Side-chain changes in a nanobody against a HEPN domain-containing protein

The target was a HEPN domain-containing protein from Bacillota.

Target sequence: MDMEVFFKRVYTVAFRLTGDKEIAAEMAAHAITHTVNELDEDYKITEDLLQLTIIELVKIFLNVPKSHRDHNLKGIQKALLELKPINRAVLIWKDVLGYRIYDNIPVSDCTHEELFKELVHGRKMLKEYISM

Starting nanobody, numbered sequentially like the target: QVKLEESGGGLVQAGGSLRLSCAASGSTSSIYQNGWFRQAPGKEREFVADIRVPSGGAYYADSVKGRFTIYRDNYKNTVYLQMNSLKPEDTAVYYCNALLRSDFRDYWGQGTQVTVSS

Backbone model:
């Protein structure tokens, strides 16, 4: 894929996680810079590079408490933000990106079973919020 | 990392005005959002207002729109909250907050008490 498609894919995930266009752009740029910093001009953007970049993005997102101050969100994006950060990240990882729960999602202190429970809980909460 | 120091809180009668100030020091060039939250006794901390430093865009909670004005002096790295038409419901500890783009973390001041008497 080219850099424009790569940035758009990373940005889309960052927006799903944060619900804020400006923060998502900064977070995506930070994650991309972290992973592609040492690549030469002829580097190849692969799905493996994308997954490494998403790992960094999720790590950034989960490592610090966030104050919620999102403005003018609607629909599914607003519903995603009602989820706890861990539920939101695991749901996006599995259901949006199609990654497997055990494919190096950067969630410390959780077993494979605990991550699956977080996924199931996230799906349930999202369904309930949308039905309201 | 940044250190945030609030000032300007106090006791005021309903209908009165106060201006809060929050001076930032440290890695202030990384501040992306700078603003105010408040917490009344027995309640959760709630958003009041913030500014996006790159764009200058200001955002307000519905409960304070039209009464409060936020503005920032980027040279002094100081954010202000002008609070007019104060109500007893505005009584809370007001916390300065900054979100840094360098680590995507929220930083908080110590809080300043605002008490609005009827």

All structures and outcomes here were computed, not measured, and real binding may differ.

Step 1. The starting design, the first reference, received glutamate in place of Asn97, histidine in place of Phe104 and phenylalanine in place of Arg105, all in CDR3. Its position on the target was uncertain, so the old residues had no known partners. The modelled complex appeared less stable than the reference, and the changes were dropped. The variant could not be placed reliably either, leaving no contacts to explain the result.

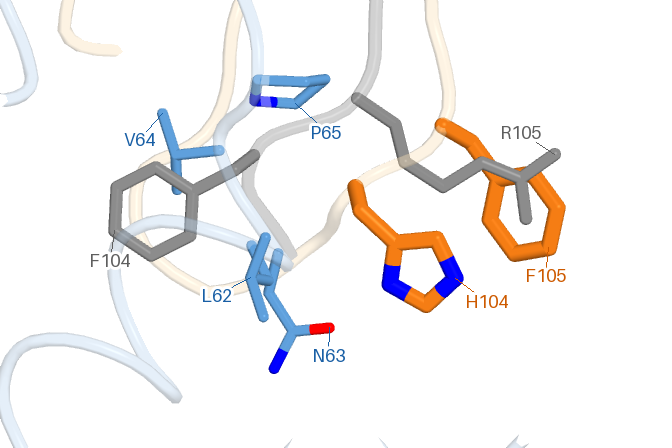
Histidine in place of Phe104 and phenylalanine in place of Arg105 near target Leu62 to Pro65, with the old binder laid onto the new pose (old side chains gray, new orange, target blue). The close-ups each come from a single predicted structure, whose polar contacts are dashed; a bond that most other predictions lack is treated as absent in the text.

Step 2. Phenylalanine was put in place of Tyr32 in CDR1, with serine in place of Gly57 and threonine in place of Ala58 in CDR2, again without known partners. The prediction classed this mutant as affinity-enhancing, and it became the reference. Phe32 lay against the target's helical Glu22, Ile23 and Glu26, Ser57 grazed target Glu22, and Thr58 made no lasting contact. A nonpolar ring plausibly suited Ile23 and the carbon stems of the glutamates, although no change was tested alone.

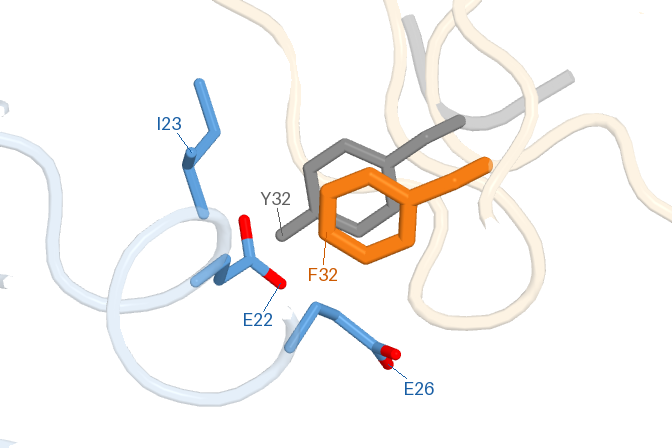
Phenylalanine in place of Tyr32, with target Glu22, Ile23 and Glu26.

Step 3. Valine was tried in place of Thr28, a CDR1 residue with no persistent target contact. Predicted binding strengthened greatly, and the change was kept. Val28 made no steady contact either, but the nanobody shifted. Its framework residues Phe37 and Phe47 left target Ser67 and Arg69, respectively, for target His68, and its Arg52 came to rest against target Arg69. The effect was presumably indirect, and the contacts did not reveal how exchanging a hydroxyl for a methyl caused it.

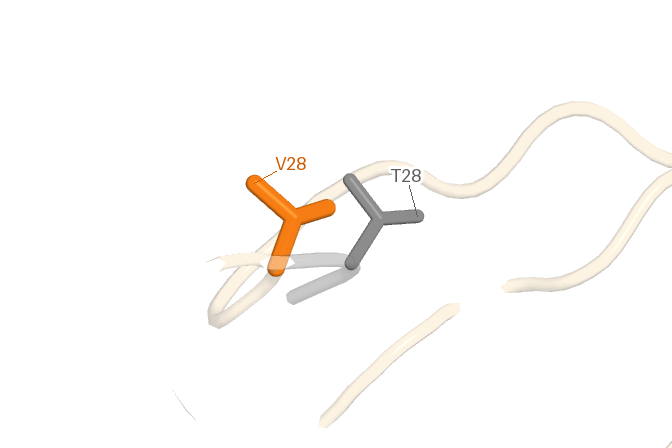
Valine in place of Thr28, with no target residue near enough to draw.

Step 4. This variant had aspartate in place of Arg52, glutamine in place of Phe104 and phenylalanine in place of Asp106. In CDR2, Arg52 had formed salt bridges with target Asp20 and Glu22. In CDR3, Phe104 had nestled among target Glu26, Met27, His30, Ile60 and Val64, and Asp106 had touched target Pro65. The computed complex appeared far less stable, and the reference stood. No dependable placement emerged. An acid facing acids and an amide on a largely nonpolar patch were both plausible causes.

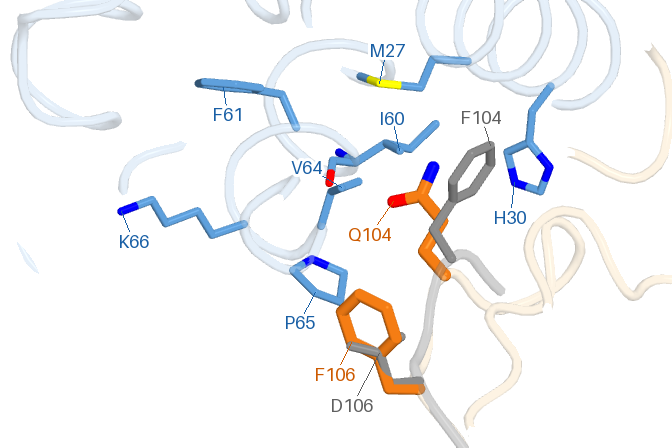
Glutamine in place of Phe104 and phenylalanine in place of Asp106, laid onto the earlier pose near target Met27, His30, Ile60, Val64 and Pro65.

Step 5. Arginine went in place of Pro54, a CDR2 residue without a steady partner, and threonine in place of Asp106, beside target Pro65. The pair was predicted to enhance affinity and was carried forward. Arg54 formed a salt bridge with target Glu26, while Thr106 only brushed Pro65. Either the new charge pair or the removal of an acid from beside a nonpolar ring could have helped.

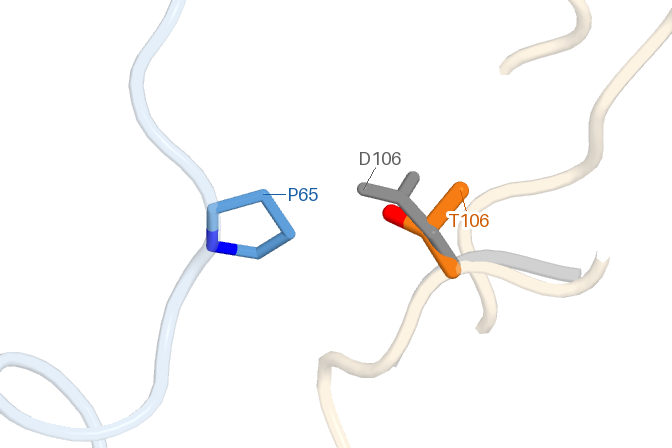
Threonine in place of Asp106, with target Pro65.

Step 6. The changes were threonine in place of Gln33, serine in place of Arg52 and isoleucine in place of Ser57. Gln33, in CDR1, had grazed target Arg69, Arg52 had paired with target Asp20 and Glu22, and Ser57 by now hydrogen-bonded to Arg69. Binding was expected to weaken greatly, and the changes were discarded. The variant's position was unresolved. Serine lacks the charge and reach of arginine, and isoleucine has no hydroxyl, so CDR2 probably lost polar contacts on both sides.

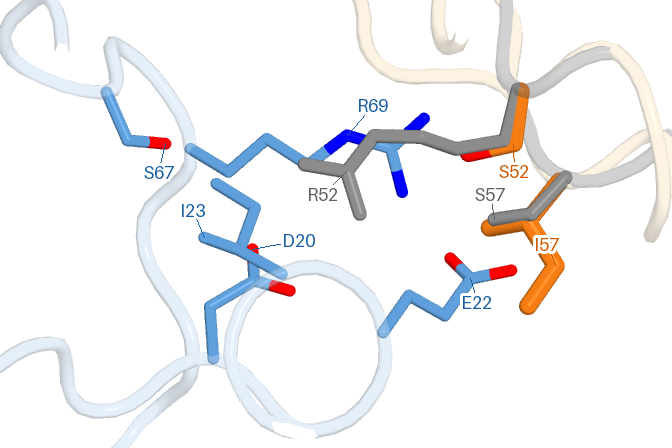
Serine in place of Arg52 and isoleucine in place of Ser57, laid onto the earlier pose near target Asp20, Glu22, Ile23, Ser67 and Arg69.

Step 7. Leucine was put in place of Ile51, a CDR2 residue in marginal contact with target Arg69. The modelled complex appeared about as stable as the reference, which was retained. Leu51 touched Arg69 just as lightly, suggesting that the branching of this nonpolar side chain mattered little.

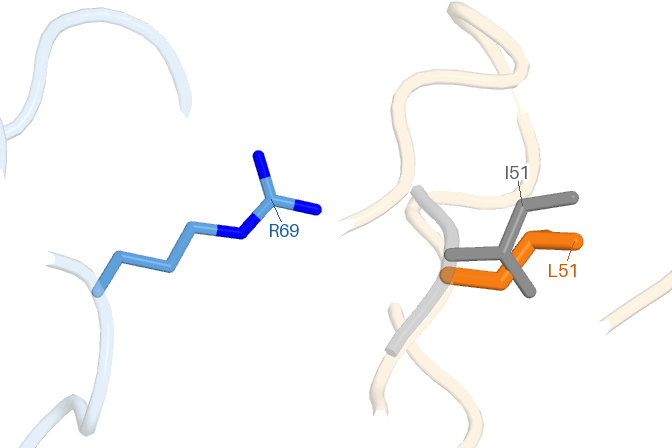
Leucine in place of Ile51, with target Arg69.

Step 8. Arginine was tried in place of Tyr59. This CDR2 residue had lain along the target loop at His68, Arg69 and Asp70, hydrogen-bonding to the Asp70 backbone. The mutant was predicted to reduce affinity and was set aside. Arg59 hydrogen-bonded to target Ser67 but brought its positive charge close to Arg69. The binder also lost the hydrogen bond from Ser57 to Arg69 and the packing of Phe37 with His68 and of Leu99 with target Pro65. Repulsion and the missing ring probably loosened its hold on the loop.

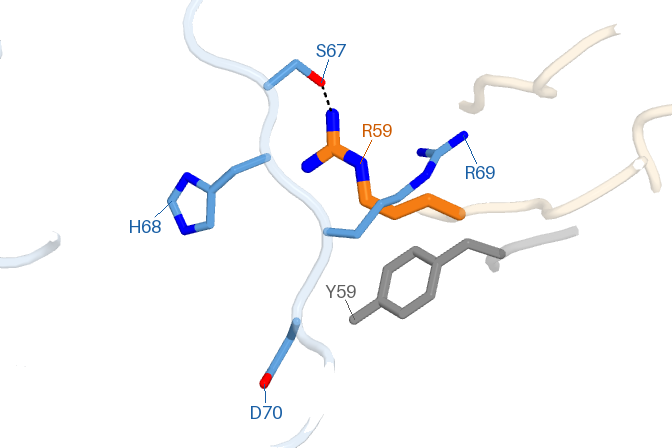
Arginine in place of Tyr59, with target Ser67, His68, Arg69 and Asp70.

Step 9. The binder received asparagine in place of Ser55, glutamine in place of Ser102 and serine in place of Arg105. Ser55, in CDR2, had hydrogen-bonded to target Glu22; in CDR3, Ser102 had skimmed target His30 and Arg105 had no regular partner. Predicted binding weakened, so the reference stayed. Asn55 kept the hydrogen bond, Gln102 pressed against His30, and Ser105 remained free. However, the binder's Phe104 left His30 and gained target Ile23, and its Arg101 lost a salt bridge with target Glu26. This rearrangement of CDR3 may have been the cost.

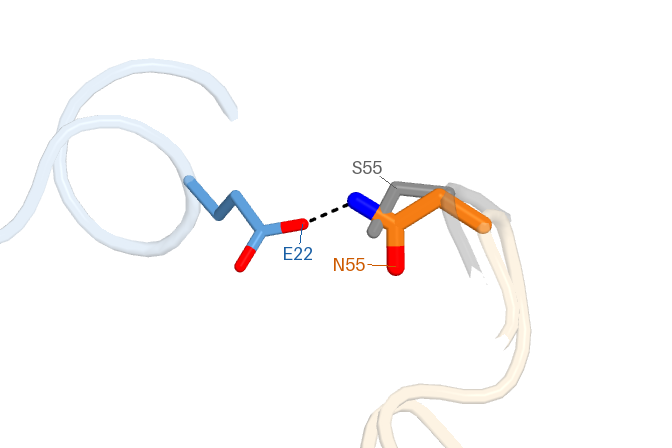
Asparagine in place of Ser55, with target Glu22.

Step 10. Proline was restored in place of Arg54, which had paired with target Glu26. The computed complex appeared about equally stable, and the reference kept Arg54. Pro54 made no lasting contact, so the salt bridge seemed dispensable, perhaps because the binder's Arg101 already paired with Glu26. By inference, the gain in step 5 owed more to the change at position 106.

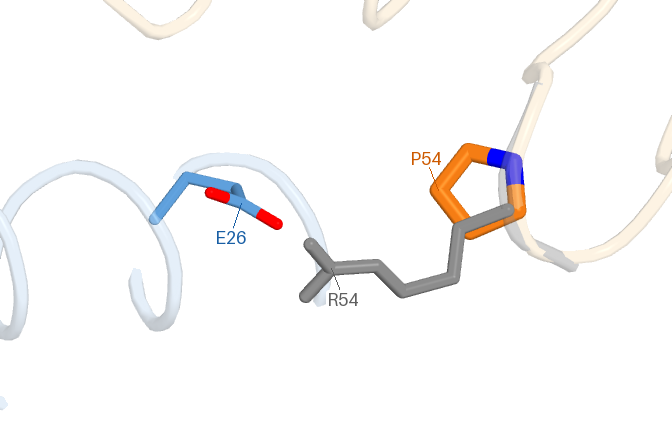
Proline in place of Arg54, with target Glu26.

Step 11. Methionine went in place of Phe32, asparagine in place of Arg101 and leucine in place of Thr106. Phe32 had covered target Glu22, Ile23 and Glu26; Arg101 had a salt bridge to Glu26 and a backbone hydrogen bond with target His30; Thr106 had scarcely reached target Pro65. The prediction was for enhanced affinity, and this became the reference. Met32 stayed against Ile23 and Glu26, Asn101 hydrogen-bonded to Glu26 and kept the His30 bond, and Leu106 settled against Pro65. Fuller nonpolar contact with the proline was a plausible benefit, though the changes were not separated.

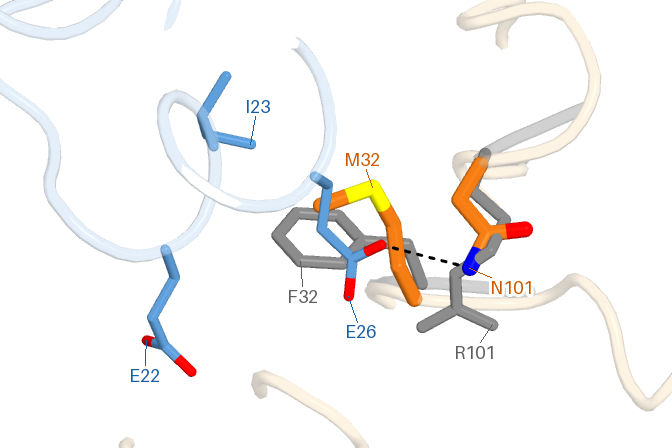
Methionine in place of Phe32 and asparagine in place of Arg101, with target Glu22, Ile23 and Glu26.

Step 12. This variant carried isoleucine in place of Arg52, phenylalanine in place of Leu99 and leucine in place of Phe104. These had engaged, respectively, the target's Asp20 and Glu22, its Pro65, and its patch around Met27 and Ile60. Binding was expected to be much weaker, and nothing was kept. The nanobody could no longer be positioned with confidence. Isoleucine cannot form salt bridges, and the altered bulk in CDR3 may have added to the loss.

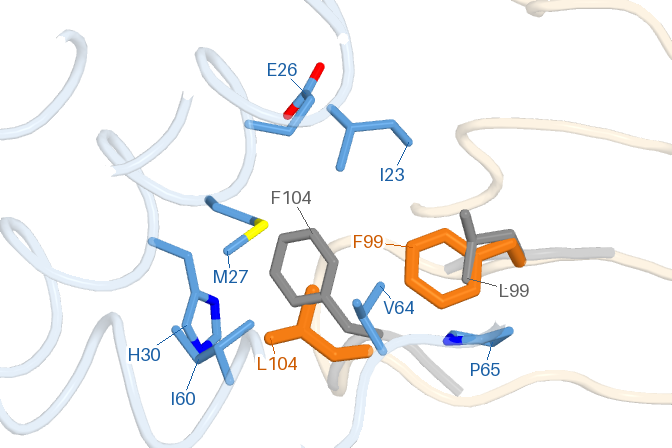
Leucine in place of Phe104 and phenylalanine in place of Leu99, laid onto the earlier pose near target Met27, His30, Ile60, Val64 and Pro65.

Step 13. Asparagine was put in place of Asp50, valine in place of Thr58 and isoleucine in place of Leu106. In CDR2, Asp50 had formed a salt bridge with target Arg69, which Thr58 grazed; Leu106 had rested on target Pro65. The modelled complex appeared far less stable, and the reference held. Ile106 still met Pro65, but Val58 lost contact. The binder's Asn50 and Arg52 hydrogen-bonded to target His68, from which its Phe37 and Phe47 withdrew. Losing the countercharge to Arg69 was the likeliest explanation.

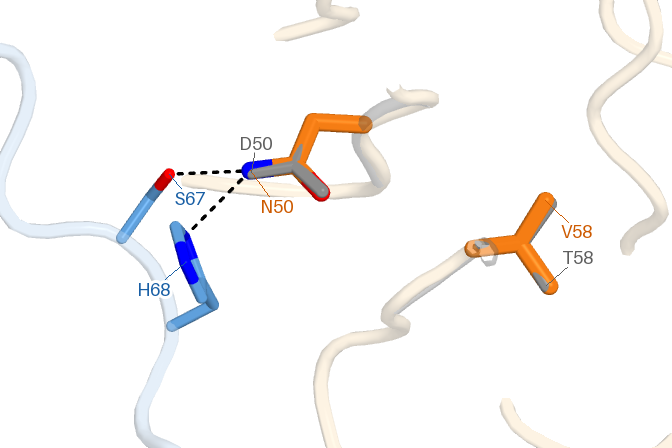
Asparagine in place of Asp50 and valine in place of Thr58 near target Ser67 and His68, with the old binder laid onto the new pose.

Step 14. The changes were glutamate in place of Asp50, leucine in place of Asn101 and asparagine in place of Phe104. The old residues had met, respectively, the target's Arg69, its Glu26 and His30, and its patch around Met27. The mutant was classed as sharply reducing predicted affinity and was discarded. No reliable pose remained. A longer acid, a lost hydrogen-bonding amide and a small polar group replacing the ring could each have contributed.

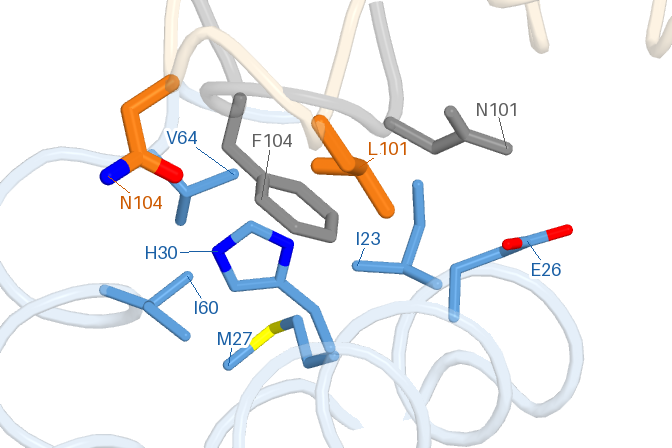
Asparagine in place of Phe104 and leucine in place of Asn101, laid onto the earlier pose near target Glu26, Met27, His30, Ile60 and Val64.

Step 15. Asparagine alone was tried in place of Arg52, which had paired with target Asp20 and Glu22 and lain against target Ile23 and Arg69. Predicted binding weakened greatly, and arginine was retained. Asn52 reached only Glu22, through packing and a hydrogen bond. This isolated change suggested that a long, positive side chain was worth its proximity to the like charge of Arg69, consistent with steps 4, 6 and 12.

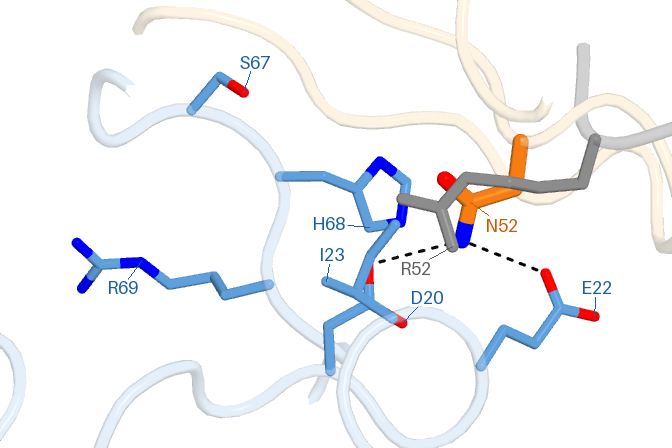
Asparagine in place of Arg52, with target Asp20, Glu22, Ile23 and Ser67 to Arg69.

Step 16. Isoleucine went in place of Leu99, serine in place of Asn101 and leucine in place of Phe104. The old residues had touched, respectively, the target's Pro65, its Glu26 and His30, and its patch extending to Ile60 and Val64. The computed complex appeared less stable, and the changes were dropped. Ile99 kept Pro65, and Ser101 kept the backbone bond with His30 but no longer hydrogen-bonded to Glu26. Leu104 still met Glu26, Met27 and His30 but missed Ile60 and Val64. Both smaller side chains probably fell short of their partners.

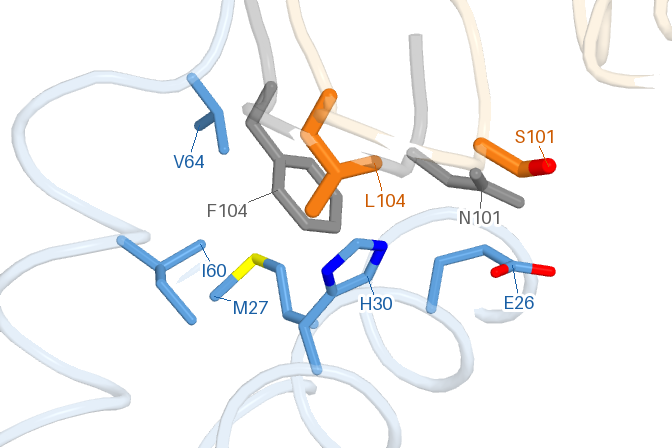
Leucine in place of Phe104 and serine in place of Asn101, with target Glu26, Met27, His30, Ile60 and Val64.

The best design was that of step 11, with a confidently modelled interface and far stronger predicted binding than the start. It carried Val28, Met32, Arg54, Ser57, Thr58, Asn101 and Leu106.

Final sequence: QVKLEESGGGLVQAGGSLRLSCAASGSVSSIMQNGWFRQAPGKEREFVADIRVRSGSTYYADSVKGRFTIYRDNYKNTVYLQMNSLKPEDTAVYYCNALLNSDFRLYWGQGTQVTVSS

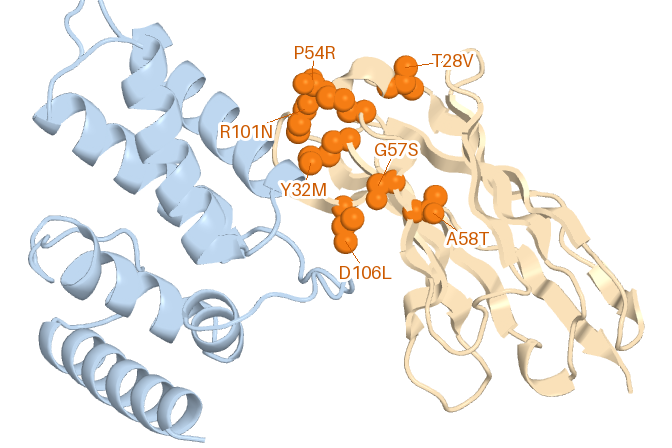
The whole final complex, with the target pale blue, the binder pale orange and side chains that differ from the start as orange spheres.

The predictions favor a binder that spans the target's acidic helix and the loop around His68 and Arg69. The clearest evidence supports arginine at binder position 52 for target Asp20 and Glu22, tyrosine at 59 along the loop, and valine at 28, which apparently acts indirectly. Combined changes also point to aspartate at 50 and serine at 57 for target Arg69, phenylalanine at 104 for the patch around target Met27, Ile60 and Val64, and a hydrogen-bond donor at 101 long enough to reach target Glu26. Nonpolar side chains suit 32, against target Ile23, and 99 and 106, against target Pro65, while Phe37 and Phe47 cover target His68. Positions 51 and 54 appear more tolerant. The predictions discourage removing the charge at 52 or 50, adding a positive charge at 59, and putting a smaller or polar residue at 104.